# Redesigning a minibinder against a Microcella 2'-5' RNA ligase superfamily protein

The target was a 2'-5' RNA ligase superfamily protein from Microcella.

Target sequence: MLRFAVVSFLEPVALDSEYAAGALPLHVTLLSSASTDADLGQVAEAVEQAVAAFPGFAARGGDDEEHDDGTEVTLLDEAGEIVDAHRALIGELRDLGVRVDDPGRVGRGFRPAVSITAEERIERGERVELRAVAILDCAPEGDGSRRRVIDQMPLL

Starting binder: MVEIKKIKDFDELMSFLREHFPEILRELRKANGGKGTPMLYPEEGEDGKPYLYIEINNEKLDEVFKNKLKELFEEYGVDVKVELVN

This is the structural model for those sequences.
Amino acid sequence: MLRFAVVSFLEPVALDSEYAAGALPLHVTLLSSASTDADLGQVAEAVEQAVAAFPGFAARGGDDEEHDDGTEVTLLDEAGEIVDAHRALIGELRDLGVRVDDPGRVGRGFRPAVSITAEERIERGERVELRAVAILDCAPEGDGSRRRVIDQMPLL
Amino acid sequence: MVEIKKIKDFDELMSFLREHFPEILRELRKANGGKGTPMLYPEEGEDGKPYLYIEINNEKLDEVFKNKLKELFEEYGVDVKVELVN
Repeated sequence: MLRFAVVSFLEPVALDSEYAAGALPLHVTLLSSASTDADLGQVAEAVEQAVAAFPGFAARGGDDEEHDDGTEVTLLDEAGEIVDAHRALIGELRDLGVRVDDPGRVGRGFRPAVSITAEERIERGERVELRAVAILDCAPEGDGSRRRVIDQMPLL
Repeated sequence: MVEIKKIKDFDELMSFLREHFPEILRELRKANGGKGTPMLYPEEGEDGKPYLYIEINNEKLDEVFKNKLKELFEEYGVDVKVELVN
């Protein structure tokens, strides 16, 4: 069973890079943690189909939001293309038996945002352009505290 | 005989990329042996010529792979520059 997420790092990272789950570089989440019995090749094809029609994604930093676990994100304004890509992604993944961990954050509950780290964040009004989409393994070797970049593809 | 239109500037490069992007991604993934998709950075050089930088995130890069990347674009007059990154 593959446990995965779909993200866009603001600065693309190397394949097979690993991070602690709470220490990812700045990113936008396109699909939070989910699981499937499909293999990586099937998931990668679905992601590719969903995003290849979009000529890159631009948005602007908006208000910050604090989640219940104390993590903080910067919501994105003017993020219609990111919302559209999220919808396409969900549509392509539906046939793969994908189960999302948090259904409230999918579809109408999806709110595009950039993570905030201890060292770096985007500012309100800052223009953000996404240049790539990555697939993360959310439990490399069964270890749910780790994230590994197992695929990445460019956007225009 | 059909002549291949050459890409002359950055706007034409971007139009070509937008028109063919799913096919380009598929061919790059195939050329990389199915191991992810190389990053593409369309650029405009100081000389006004369009370039395509391709960053390979693969420990192995051989001449067959480099030639496949060049064949995808150079028949259209686009210079391809390949860099290996870690």

All structures and binding effects here were computed, and experiments would be needed to confirm them.

## The first helix and first strand

The first variant was p.Arg29Asn + p.Asn57Phe. Arg29, on the binder's first helix, formed a salt bridge with target Asp151, while Asn57, on its second strand, rested against target Leu15. Computed binding went down, and no reliable pose emerged. A short, neutral asparagine cannot make that salt bridge, though the phenylalanine may also have hurt.

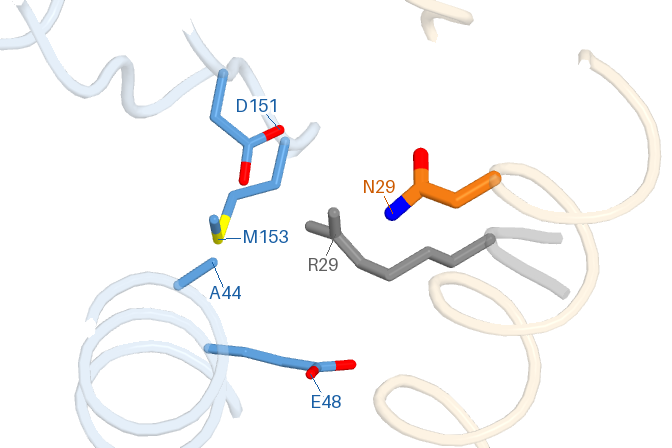
Replacement p.Arg29Asn near target Glu48 and Asp151, with the old side chain gray, the new one orange and target residues blue. Each close-up shows one of several predicted models, with close polar atoms joined by dashes; the text counts only contacts that most of the models share.

Again from the starting design came p.Leu17Ile + p.Met39Glu + p.Leu40Phe. Helix residue Leu17 touched target Leu156. On the first strand, Met39 met target Pro12, Ala132 and Pro154, and Leu40 also met Pro154. The variant underperformed in silico and had no dependable placement. Putting a charge against that nonpolar patch was one plausible cost.

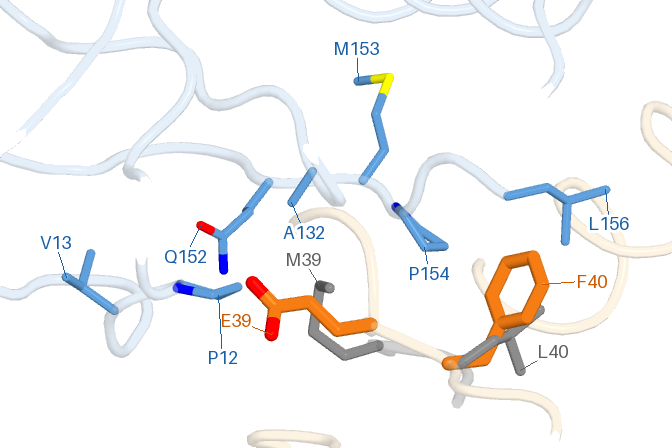
Replacements p.Met39Glu + p.Leu40Phe, overlaid near target Pro12, Ala132 and Pro154.

In p.Pro22Leu + p.Ile54Val, the helix proline had touched target Ala52, whereas Ile54, on the second strand, had no lasting target contact. The pair was predicted to be beneficial and became the baseline, the design on which later variants were built. Leu22 reached target Glu48, Gln49 and Ala52, and binder Arg26 gained a salt bridge to Glu48, although binder Thr37 lost some packing. Leucine probably covered more of the target helix than proline had, but Val54, still away from the target, could have contributed indirectly.

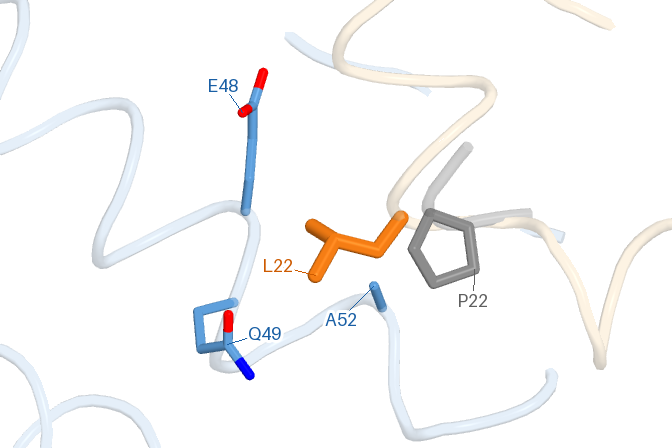
Replacement p.Pro22Leu beside target Glu48, Gln49 and Ala52.

Next, p.Pro38Leu + p.Met39Trp + p.Gly45Ser altered the first strand. Pro38 only grazed target Pro154, Met39 lay against target Pro12 and Ala132, and Gly45 made no regular contact. The modelled interaction got much weaker. With no trustworthy pose, there were no new contacts to explain the drop.

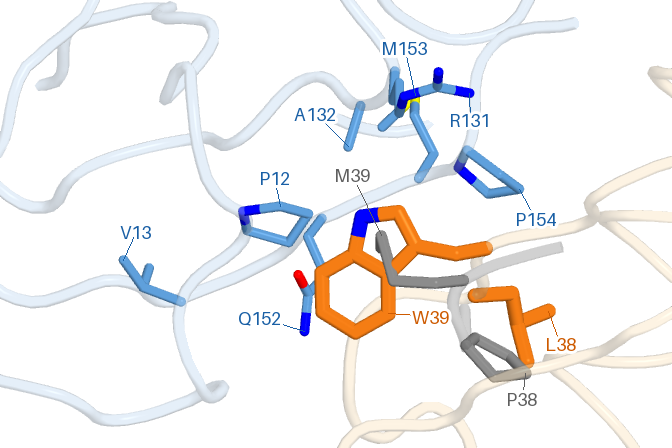
Replacements p.Pro38Leu + p.Met39Trp, overlaid near target Pro12, Ala132 and Pro154.

The variant p.Phe21Met + p.Leu22Arg + p.Arg29Leu + p.Lys35Arg centred on the helix. Phe21 covered target Pro154, Leu155 and Leu156, and Leu22 lay along the target helix. Arg29 by now paired with target Glu48 as well as Asp151, and loop residue Lys35 touched target Leu15. It ranked far worse, without a convincing pose. Losing an aromatic ring, a nonpolar contact and the Arg29 charge together was probably too much.

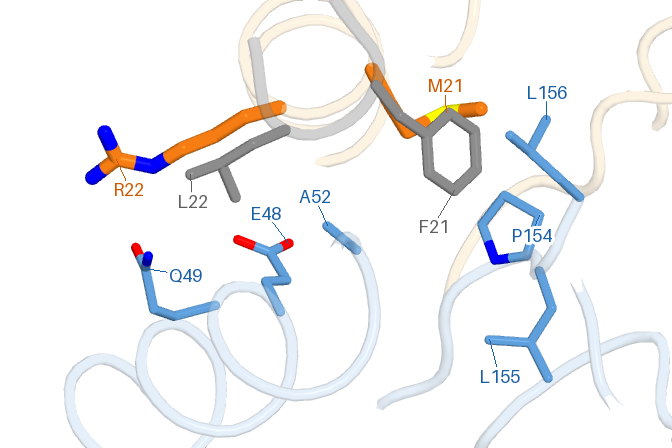
Replacements p.Phe21Met + p.Leu22Arg, overlaid near target Glu48, Ala52 and Leu156.

## Around target Pro12, Glu48 and Pro154

The combination p.Pro38Leu + p.Met39Trp + p.Asn57His revisited Pro38, at the edge of target Pro154, and Met39, against target Pro12 and Ala132. Asn57 only brushed target Ala14 and Leu15. Computed binding went up, making this the new baseline.

Leu38 settled against Pro154, Trp39 spread across target Glu11, Pro12, Arg131 and Ala132, and His57 met Pro12. Binder Arg29 gained a hydrogen bond to the backbone of target Gln152, while binder Gly36 and Thr37 lost backbone hydrogen bonds. Flat rings pack well against proline, which may explain the gain. Since the same leucine and tryptophan had fared badly with Ser45 and Asn57, their value seemed to depend on context.

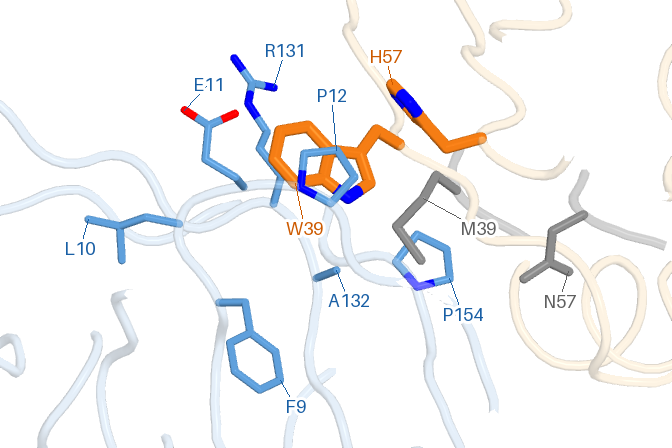
Replacements p.Met39Trp + p.Asn57His beside target Glu11, Pro12 and Arg131.

Back on the helix, p.Leu17Arg + p.Leu22Ile + p.Arg29Lys changed the leucines touching target Leu156 and Ala52, along with the arginine linking target Glu48, Asp151 and Gln152. This was predicted to be strongly deleterious, and the pose was uncertain. Lysine keeps the charge but lacks arginine's broad hydrogen-bonding group. A charged residue facing Leu156 could equally have been responsible.

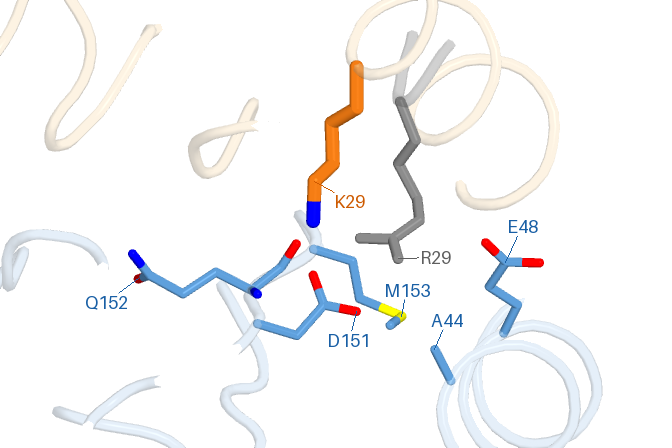
Replacement p.Arg29Lys, overlaid near target Glu48, Asp151 and Gln152.

With p.Leu38Pro + p.His57Ala, the binder exchanged the residues lying against target Pro154 and Pro12, respectively. The modelled interaction weakened sharply. Pro38 hardly reached Pro154, and Ala57 touched target Val13 and Ala14 instead of Pro12. Binder Arg29 and Leu40 lost hydrogen bonds to the target, and gains elsewhere, including a salt bridge from binder Lys35 to target Asp16, evidently did not compensate. Trp39 apparently needed Leu38, His57 or both.

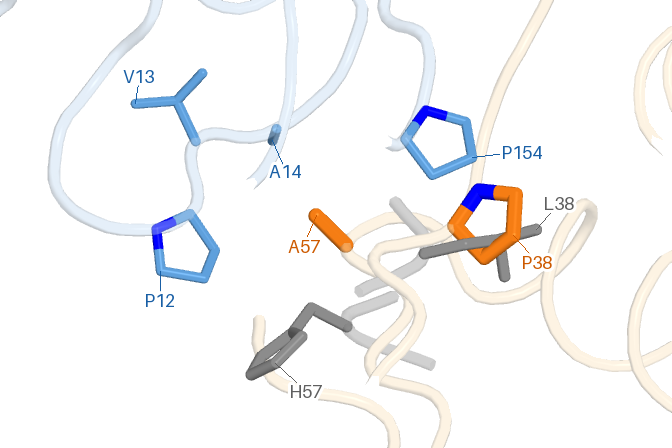
Replacements p.Leu38Pro + p.His57Ala near target Pro12, Val13, Ala14 and Pro154.

## Target Arg131 and the acidic patch

In p.Arg26Lys + p.Tyr41Glu, the original helix arginine had paired with target Glu48, and the first-strand tyrosine had leaned on target Arg131. The variant ranked worse. Yet Lys26 kept its salt bridge, and Glu41 stayed against Arg131 and added another. These contacts did not explain the decline.

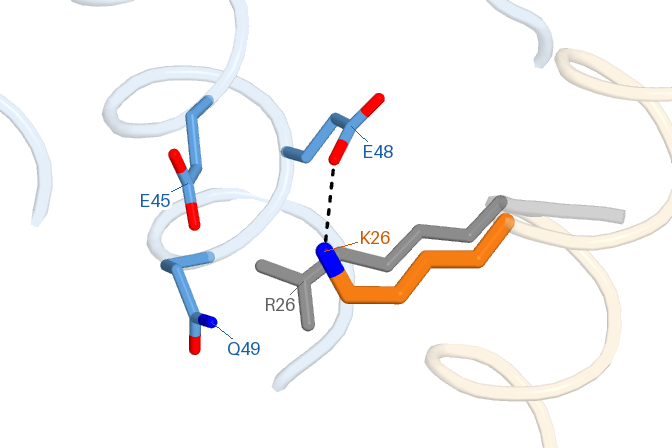
Replacement p.Arg26Lys beside target Glu45, Glu48 and Gln49.

The variant p.Tyr41Glu + p.Pro42Val again replaced the tyrosine on target Arg131, now with the neighbouring proline, which skimmed target Leu156. Computed binding fell steeply, leaving no credible pose. Removing proline may have loosened the strand, although Glu41 was also suspect, having now appeared in both of these losses.

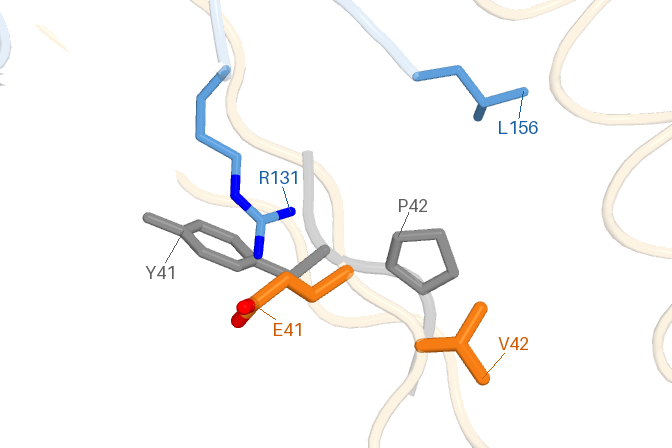
Replacements p.Tyr41Glu + p.Pro42Val, overlaid near target Arg131 and Leu156.

Then came p.Met14Leu + p.Arg26Lys + p.Arg29Lys + p.Lys35Leu. Helix residue Met14 touched target Leu156, both arginines engaged target Glu48, Arg29 also held Asp151 and Gln152, and Lys35 was marginally in contact with target Leu15. It underperformed badly in silico and could not be placed reliably. Positive charge alone may not satisfy the acidic patch, though the other replacements clouded that reading.

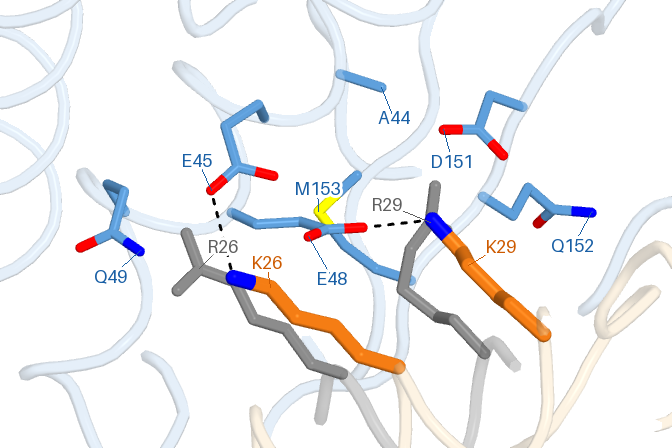
Replacements p.Arg26Lys + p.Arg29Lys near target Glu45, Glu48 and Asp151.

The replacements p.Phe21Arg + p.Leu22Glu + p.Arg29Glu changed Phe21, on target Ala52, Leu155 and Leu156, together with Leu22 on the target helix and Arg29 in the acidic patch. They were predicted to be deleterious. The binder adopted a different pose, where Arg21 paired with target Asp102 and touched Pro103, Glu22 had no consistent partner, and Glu29 just reached target Arg99. The original site probably repelled the glutamates and offered Arg21 a poor, nonpolar setting.

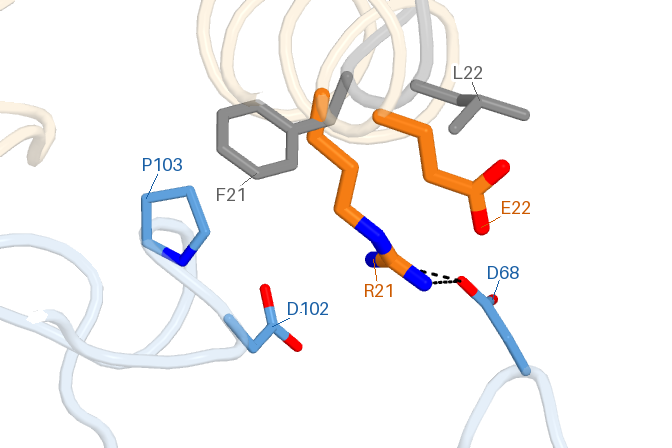
Replacements p.Phe21Arg + p.Leu22Glu near target Asp102 and Pro103, with the baseline overlaid on the variant's pose.

## The interface rim and its nonpolar centre

Among the residues changed by p.Tyr41Lys + p.Gly45Ser + p.Tyr53Arg + p.Tyr76Phe, only Tyr41 steadily touched the target, at Arg131. The others sat on the first strand, second strand and second helix, respectively. This variant outperformed the baseline in silico and replaced it. Lys41 lay against Arg131 despite their like charges, the other new residues stayed clear, and binder Arg18 gained a salt bridge to target Glu81. The benefit may have been indirect and could not be assigned to any single replacement. Ser45, part of an earlier loss, was evidently tolerated here.

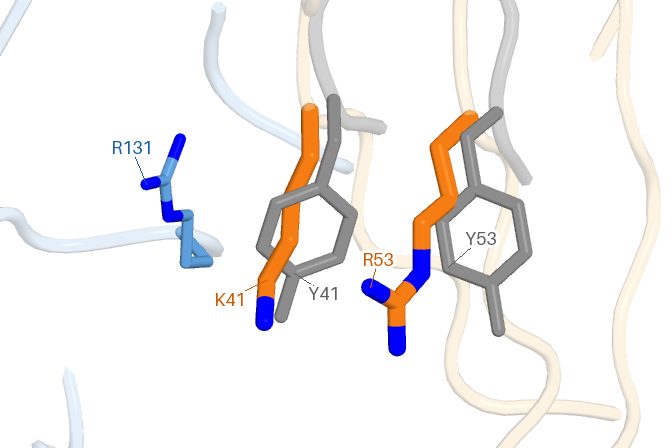
Replacements p.Tyr41Lys + p.Tyr53Arg, with target Arg131.

In p.Leu17Tyr + p.Leu22Val + p.Leu40Arg + p.His57Tyr, the outgoing Leu17 had touched target Leu156, and Leu22 target Glu48 and Ala52. Leu40 had packed against target Pro154 and made a backbone hydrogen bond to Arg131, while His57 met target Pro12. The modelled interaction became far weaker, with no well-defined pose. Arginine at 40 likely suited neither the nonpolar proline nor the nearby positive charge, though any of the replacements could have contributed.

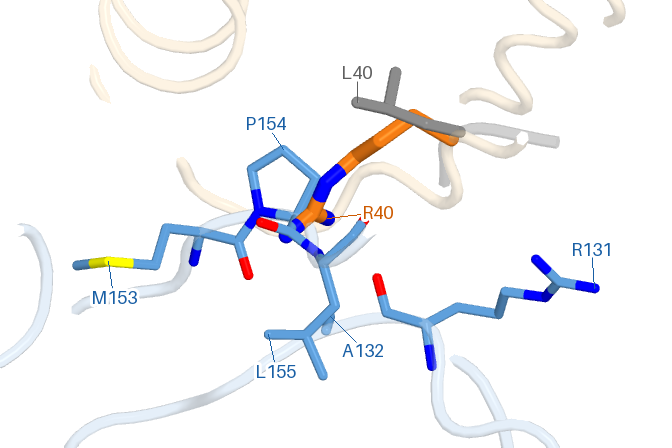
Replacement p.Leu40Arg, overlaid near target Arg131 and Pro154.

The variant p.Leu17Ile + p.Phe21Val + p.Leu22Phe + p.Gly34Tyr reshaped the helix face. Leu17 met target Leu156, Phe21 spanned target Ala52, Pro55, Leu155 and Leu156, and Leu22 met target Glu48 and Ala52. Loop residue Gly34 had no stable contact. The result ranked much worse and lacked a reliable pose. The helix face stayed hydrophobic, which suggested that shape mattered too, unless losing the flexible glycine caused the drop.

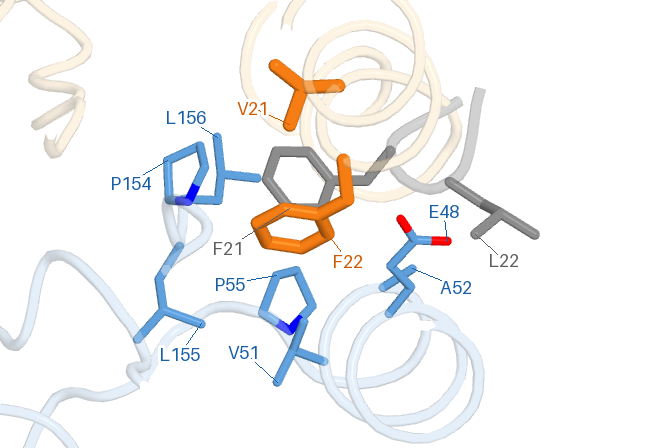
Replacements p.Phe21Val + p.Leu22Phe, overlaid near target Ala52, Pro55 and Leu156.

## What the target asks of a binder

The best design overall carried p.Pro22Leu + p.Pro38Leu + p.Met39Trp + p.Tyr41Lys + p.Gly45Ser + p.Tyr53Arg + p.Ile54Val + p.Asn57His + p.Tyr76Phe. It ranked far better than the start, and its interface was predicted with confidence.

Final binder: MVEIKKIKDFDELMSFLREHFLEILRELRKANGGKGTLWLKPEESEDGKPYLRVEIHNEKLDEVFKNKLKELFEEFGVDVKVELVN

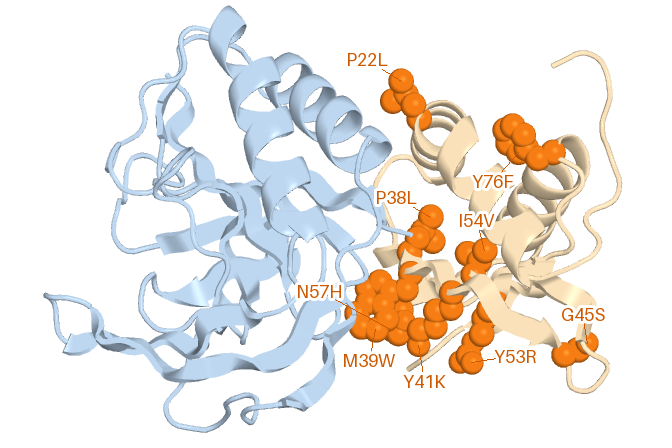
The final complex, with the target pale blue, the binder pale orange and side chains that differ from the start as orange spheres.

The predictions favored a closely fitted nonpolar helix face: binder Met14, Leu17 and Phe21 around target Leu156, Leu22 on target Ala52, and Leu25 on target Met153 and Pro154. Beside it, they favored arginines for the target's acids, with Arg18 at Glu81, Arg26 at Glu45 and Glu48, and Arg29 at Glu48 and Asp151. On the binder's strands, they favored Trp39 and His57 against target Pro12, accompanied by Leu38, with Leu40 on target Pro154 and Thr37 hydrogen bonding to target Val13 and Gln152.

Every variant that replaced Leu17, Phe21, Arg26, Arg29 or Leu40 ranked worse, although those replacements were never tested alone. The modelling therefore argued against charging or reshaping the nonpolar contacts, swapping those arginines even for lysine, and counting on a new salt bridge, such as Glu41 to target Arg131, to improve a design.